The target is endoribonuclease YbeY from Cyanobacteriota.

Target sequence: MAYSLELYLEDLFFTPQNQIPLIKEENWQIYLEKWLNSLDLDFDPTKIYEMTLRLTNDEDIKSFNAQFRDKNQPTDVLSFAALETDFPDFDMDLVALGDVIISVETAEKQAQLHLHSLEIELLWLASHGFLHLLGWDHPDDESLKEMLNLQKFLLHTIGIESESLKEWCE

Starting minibinder sequence: MTERERQRAEDYAELERIYYSLSRAQRRLVRLLVSGRNPLVRPEARKLGLIGPGAKQWPTWKSYEAQVKIARAVAAQ

Computed backbone of the complex, before any changes:
């Protein structure tokens, strides 16, 4: 692995409800760093790449969706790629990738519909948000198909069989 | 050099001085607060007096003067 990832996990769902998280923070760190190193990226390996992953509920993500996307409804995942600001670049060895925000409540509903575990659904949504932070987008059917195939590849790198994700590709 | 340009340069220098005095965690908090993009920092922004208790929209802190205010608030924690 050539690239270093620094993950900031913000668990607003499991911990506040006295629940044990389905995926431990150290595993999130391992998975996302593996994904960063599994893609054909032309990144500077001397930098530390940082991101936030936020696990939250429908009410919280709905307020984000309303404030930043002008939509007053919940969604499963939002990604905010780091944007250029007037704030000085004092940390020259650090590169911010941005934020991925997931509603665990919506993920629970989707996992039931997709007939797989909540853990798999969270990893699927995280892979989607992660690719968006890195600049992937799906404006048409072909780019969407490419992105979905990349998500299957990313989940495969951490031991999740792509056939269990068949409904996302269709 | 205009007075505006002089003040901006002074604010930049002050921001730099404060920023390097901060811990890694404090530096991250400053970056998140200045960007205004992470709603999870909204409780911290209220605690620090940067936004009102009922604020529905995030301000944009584009000037170095505003960013110095944020950095000082974080440093005082």

All structures and outcomes here are computed from models of the binding interface, not measured.

The first variant combines Leu15→Tyr in the binder's helix 1 with Arg27→Glu and Val34→Leu in helix 2. The predicted call is much weaker binding than the starting design, which remains the baseline. Originally, Leu15 rests against the target's Phe87, Pro88 and Phe90, Val34 also meets Phe87, and Arg27 forms a salt bridge with target Asp91. The variant cannot be placed reliably, so its contacts are unknown. Glutamate may repel Asp91, and the larger side chains may crowd Phe87.

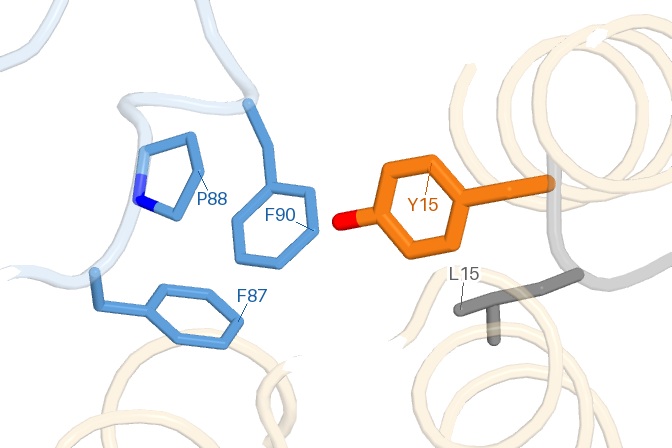
Leu15→Tyr beside target Phe87, Pro88 and Phe90, with the old side chain gray, the new one orange and target residues blue. Dashes in these pictures mark polar contacts in a single prediction; the description keeps to bonds found in a majority of the models.

For binding to the target, Tyr12→Val, Tyr20→Asp and Arg28→Ile together are predicted to be very harmful. In the baseline, both helix 1 tyrosines lie against target Phe90, and Tyr20 hydrogen-bonds to its backbone. Arg28, on helix 2, reaches the target's strands, touching Tyr8, pairing with Glu50 and hydrogen-bonding to Thr52. No dependable binding mode emerges, plausibly because two broad rings and a long, charged arm disappear at once. The mutations are dropped.

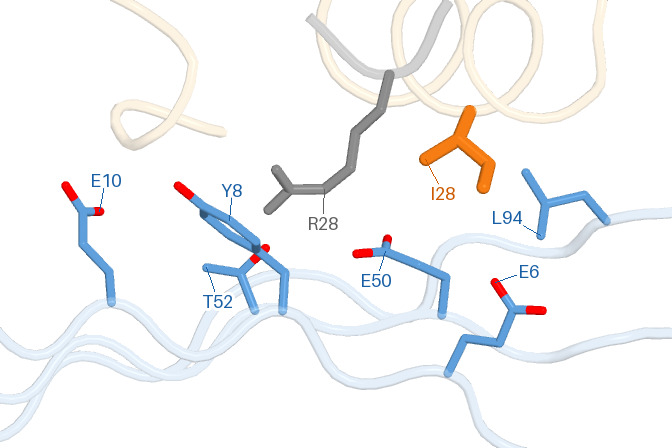
Arg28→Ile near target Tyr8, Glu50 and Thr52.

Against the target, the Ser35→Phe variant performs worse than the baseline in the prediction and is set aside. Ser35, on helix 2, has no consistent target partner, and the variant's placement is uncertain, so contacts do not explain the loss. There may simply be too little room for a phenyl ring.

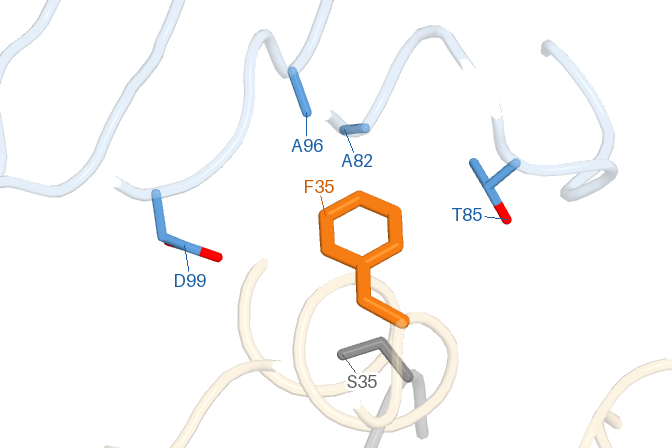
Ser35→Phe with target Ala82, Thr85, Ala96 and Asp99.

Arg24→Ala is expected to weaken binding. This helix 2 arginine lies against target Glu6 and forms a salt bridge with it. Alanine has neither the reach nor the charge to do so, which may be why the model no longer settles on a clear arrangement. Arg24 stays.

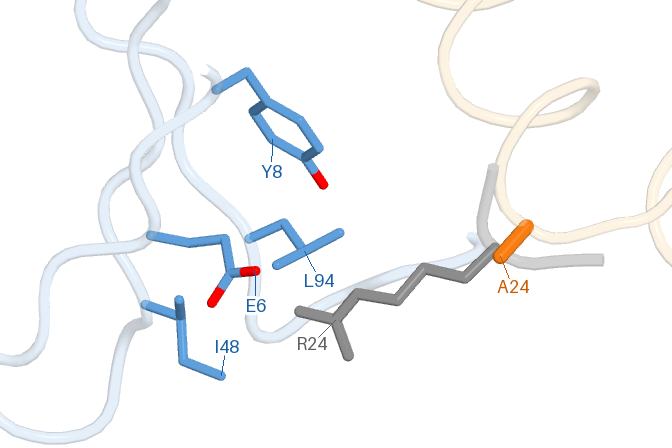
Arg24→Ala near target Glu6, Tyr8 and Leu94.

Next come Tyr12→Phe, Glu16→Asn and Arg28→Lys, and the predicted call is reduced binding. In the baseline, Tyr12 covers target Pro88 and Phe90, Glu16 leans on that same Phe90, and Arg28 engages target Tyr8, Glu50 and Thr52. The variant yields no trustworthy complex and is discarded. Even mild substitutions alter chemistry: lysine keeps the charge but lacks arginine's flat, hydrogen-bonding tip. Which mutation is responsible remains unresolved.

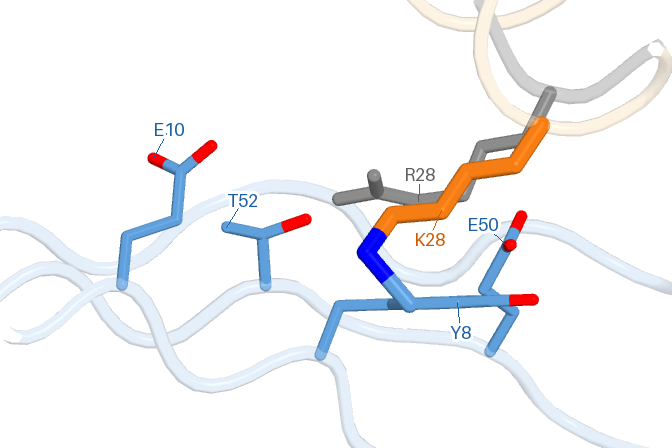
Arg28→Lys with target Tyr8, Glu10, Glu50 and Thr52.

For binding to the target, the helix 2 mutations Gly36→Ala, Asn38→Gln and Pro39→Ala are predicted to be beneficial, and all three enter the baseline. Ala36 meets target Phe80, where glycine has no regular partner. Gln38 gives up a faint contact with target Asp99, and Ala39 trades proline's contact with target Phe64 for a graze of Phe68.

The binder also shifts. Its Leu32 now reaches target Phe80 and Asp99, and its Arg31 reaches target Ala96. In exchange, Arg28 loses its bonds to target Glu50 and Thr52, and Arg37 leaves target Leu83. Alanine favors a helix more than glycine or proline does, so a steadier helix and new nonpolar contacts may both help, though no single mutation can take the credit.

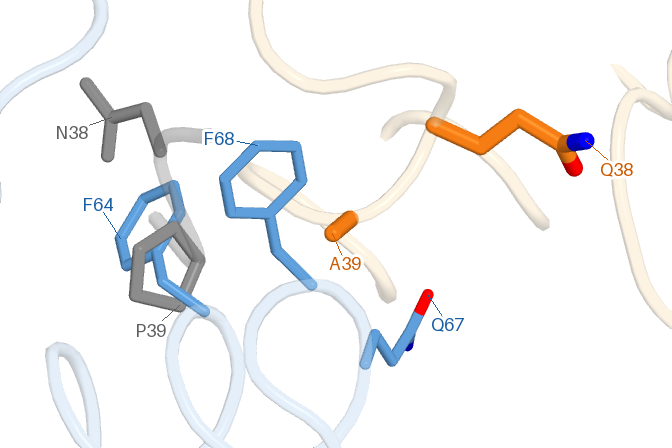
Pro39→Ala and Asn38→Gln near target Phe64, Gln67 and Phe68, with the old binder overlaid on the new pose.

Against the target, the variant with Glu16→Lys and Tyr19→Ile is predicted to perform far worse than the baseline and is not kept. Both original helix 1 residues touch target Phe90, while Tyr19 also contacts target Phe87 and hydrogen-bonds to Asp91. The variant has no reliable docking position. Isoleucine offers neither a ring nor a hydroxyl, a likely cost, although the charge reversal at position 16 could also matter.

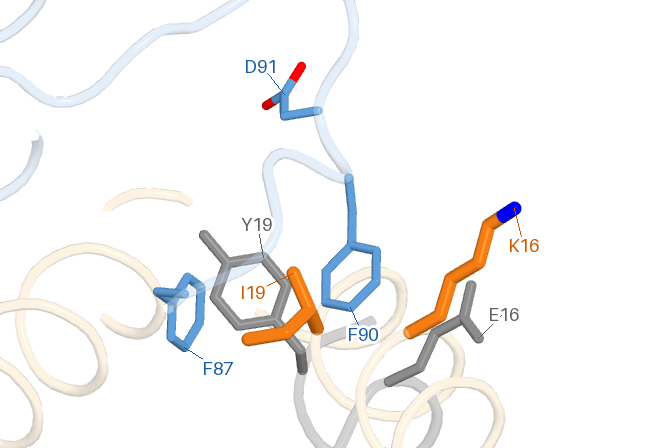
Tyr19→Ile and Glu16→Lys beside target Phe87, Phe90 and Asp91.

Gln67→Met is expected to improve binding and is carried forward. On helix 3, glutamine hydrogen-bonds to target Asp86 and touches Phe87. Methionine loses the hydrogen bond but lies against both residues. Its flexible, nonpolar chain probably suits the aromatic ring better, and a hydrogen bond can be worth little when water competes for it.

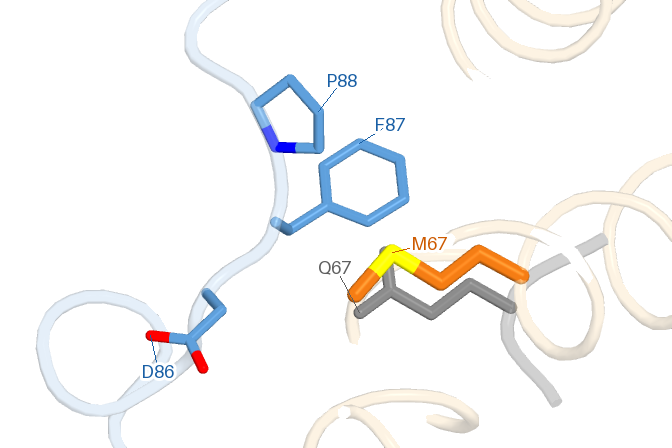
Gln67→Met beside target Asp86, Phe87 and Pro88.

For Met67→Ile, the predicted call is reduced binding, so methionine stays. Isoleucine still touches target Phe87 but no longer reaches Asp86, and the binder's Leu15 loses its own contact with Phe87. Hydrophobicity alone seems insufficient here, since the shorter, branched side chain apparently fits less well.

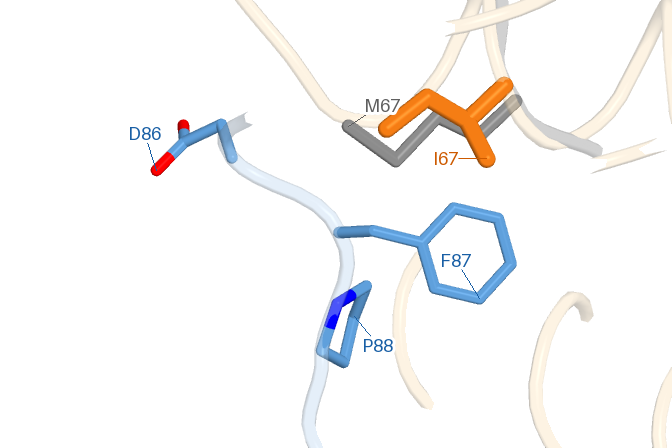
Met67→Ile with target Asp86, Phe87 and Pro88.

For binding to the target, Tyr20→Ile with Met67→Gln is computed to be harmful, and neither is retained. Ile20 loses both the ring contact and the backbone hydrogen bond with target Phe90. Gln67 keeps target Phe87 but not Asp86, and a new contact between binder Leu40 and target Arg69 does not compensate. Because this variant undoes an earlier gain, the separate cost of losing Tyr20 is unclear.

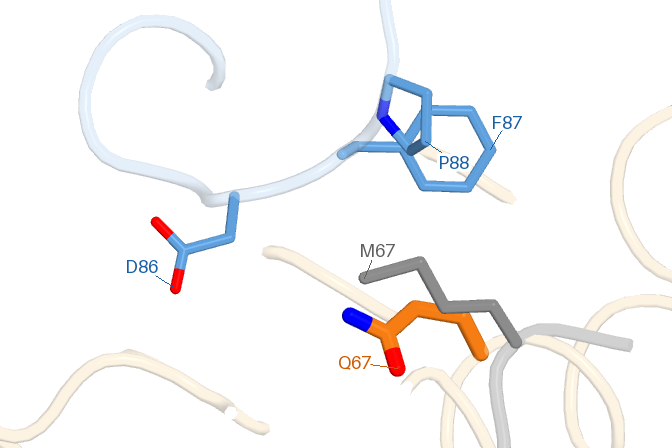
Met67→Gln near target Asp86, Phe87 and Pro88.

Against the target, the variant carrying Val34→Ala, Ala36→Arg and Trp61→Arg performs far worse in the model, leaving the baseline unchanged. In that baseline, Val34 touches target Phe87 and Ala36 touches target Phe80, while Trp61, in a binder loop, has no lasting target contact. The variant's contacts cannot be established. Alanine may leave Phe87 less covered, arginine may be too bulky beside Phe80, and losing tryptophan could disturb the binder's own fold.

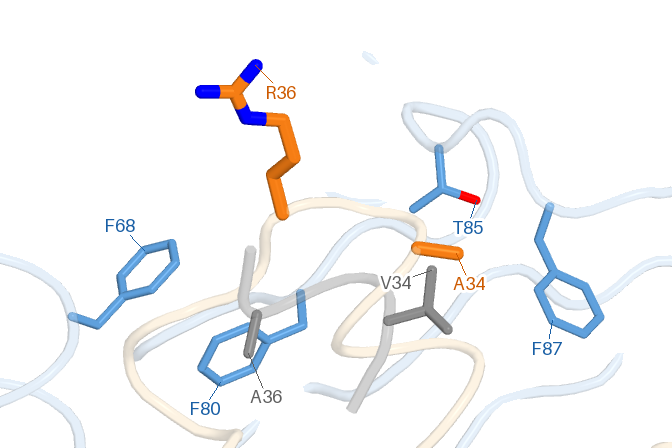
Val34→Ala and Ala36→Arg near target Phe68, Phe80 and Phe87, with the variant overlaid on the earlier pose.

Arg24→Trp is expected to weaken binding and is rejected. In this baseline, Arg24 only brushes target Leu94, whereas tryptophan lies against Leu94 and Asp91. The binder's Arg42 also gains a contact with target Glu84. These additions do not explain the loss. Since alanine also fares worse here, positive charge near the target's acidic residues may matter more than contact area.

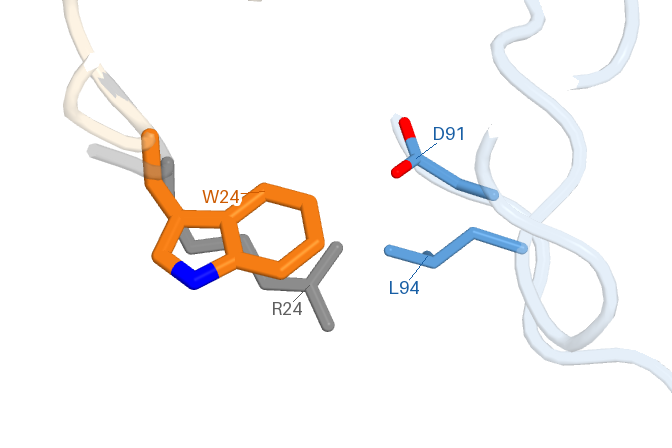
Arg24→Trp beside target Asp91 and Leu94.

With Tyr20→Leu, Val34→Thr and Arg42→Gln, the predicted call is reduced binding, and the baseline stands. Leu20 only skims target Phe90 and lacks the backbone hydrogen bond, while Thr34 still meets target Phe87. On helix 2, Arg42 pairs with target Glu10 and touches Phe64, albeit near the like-charged target Arg54. Gln42 holds no partner.

The binder moves, bringing Arg24 to target Glu6 and Arg28 to target Glu10 and Thr52. Meanwhile, Arg31 leaves target Ala96, and Leu32 leaves target Phe80 and Asp99. The lost interactions appear to outweigh the new ones.

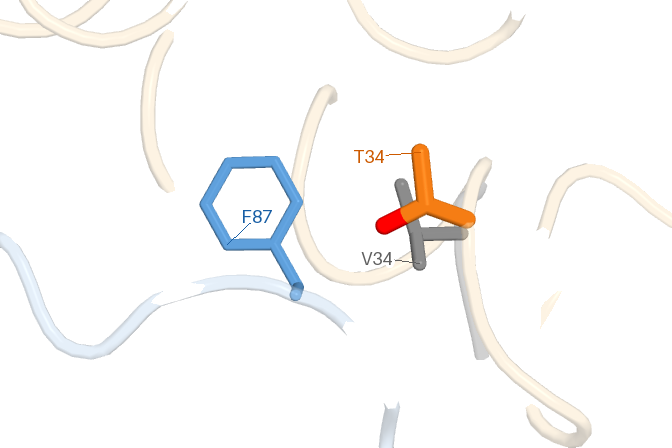
Val34→Thr beside target Phe87, with the old binder overlaid on the new pose.

For binding to the target, Tyr19→Ser, Val41→Tyr and Arg42→Tyr are predicted to be very harmful and are dropped. Serine is too small to span target Phe87, Phe90 and Asp91 as Tyr19 does. On helix 2, Val41 lightly touches target Ser63 and Phe64, and Arg42 supplies a salt bridge to target Glu10 that tyrosine cannot. With no credible placement for the variant, the loss of Tyr19 is a reasonable but unproven suspect.

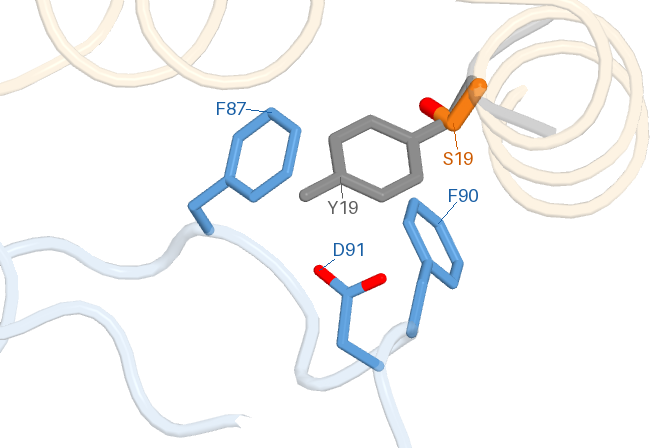
Tyr19→Ser near target Phe87, Phe90 and Asp91, with the variant overlaid on the earlier pose.

Against the target, the variant with Leu40→Ala and Pro43→Thr is predicted to perform better than the baseline and replaces it. Neither original helix 2 residue has a consistent target partner, nor does Thr43. Ala40, however, settles against target Phe68, and binder Lys47 gains a salt bridge with target Asp70. A smaller side chain may allow a closer approach, and removing proline may relax the helix, but the two effects cannot be separated.

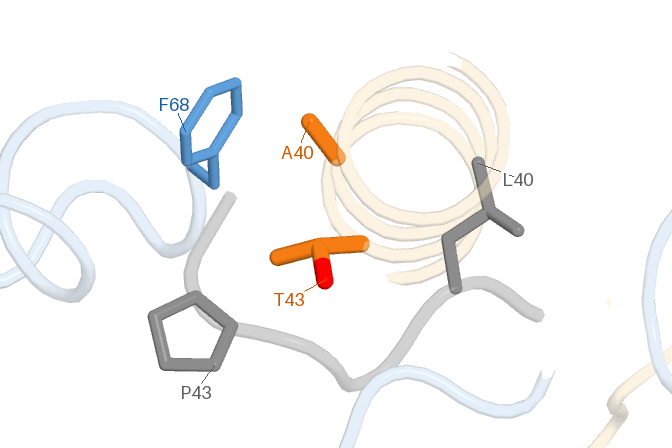
Leu40→Ala and Pro43→Thr with target Phe68, the old binder overlaid on the new pose.

Arg42→Tyr with Lys56→Leu is expected to weaken binding greatly, and neither is kept. In this baseline, both original residues form salt bridges with target Glu84. Lys56, in a binder loop, also touches target Asp137 and hydrogen-bonds to the backbone of target Gly135. Neither replacement maintains a target contact. Binder Ser35 also loses its hydrogen bond to the backbone of target Ala81, and Lys47 parts from target Asp70. The two positive charges probably help anchor this side of the binder.

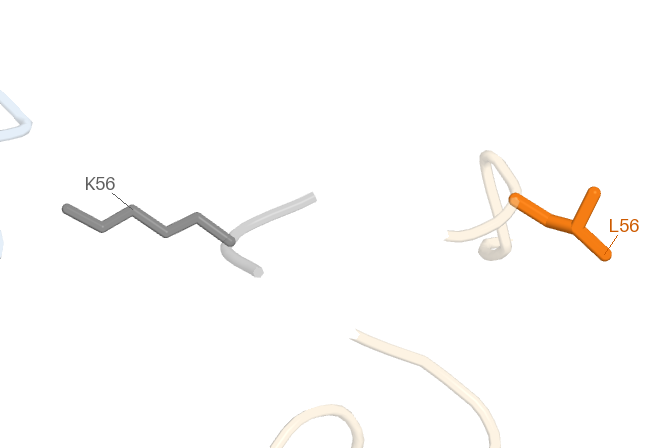
Lys56→Leu, with the old binder overlaid on the new pose and no target residue near enough to be drawn.

The best design overall carries Gly36→Ala, Asn38→Gln, Pro39→Ala, Leu40→Ala, Pro43→Thr and Gln67→Met. Its interface is modelled with confidence, and its predicted binding is far better than that of the starting design.

Final sequence: MTERERQRAEDYAELERIYYSLSRAQRRLVRLLVSARQAAVRTEARKLGLIGPGAKQWPTWKSYEAMVKIARAVAAQ

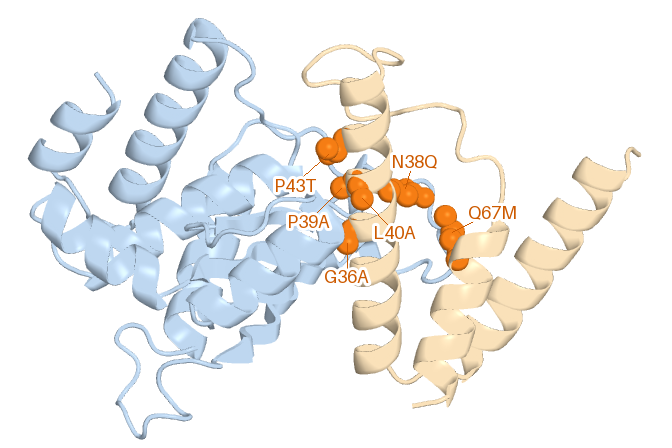
The final complex, with the target pale blue, the binder pale orange and side chains that differ from the start as orange spheres.

The predictions favor a binder that surrounds the target's Phe87, Pro88 and Phe90 loop with aromatic and nonpolar side chains: Tyr12, Leu15, Tyr19 and Tyr20 on helix 1, Val30 and Val34 on helix 2, and Tyr64 and Met67 on helix 3. Tyr19 and Tyr20 add hydrogen bonds, and position 67 prefers methionine to glutamine or isoleucine. Facing target Phe68 and Phe80, the favored design has small alanines at 36 and 40, in a stretch cleared of glycine and proline, with Leu32 alongside.

Around these patches, the models favor long, positive side chains opposite the target's acids: Arg24 with Glu6 and Glu50, Arg27 and Arg31 with Asp91, Arg42 and Lys56 with Glu84, and Lys47 with Asp70. Single mutations argue against a bulky ring at binder position 35 and against alanine or tryptophan at 24. Combined mutations suggest, less specifically, avoiding the loss of the helix 1 tyrosines at the interface, of Val34 or Arg28, or of the positive charges that face the target.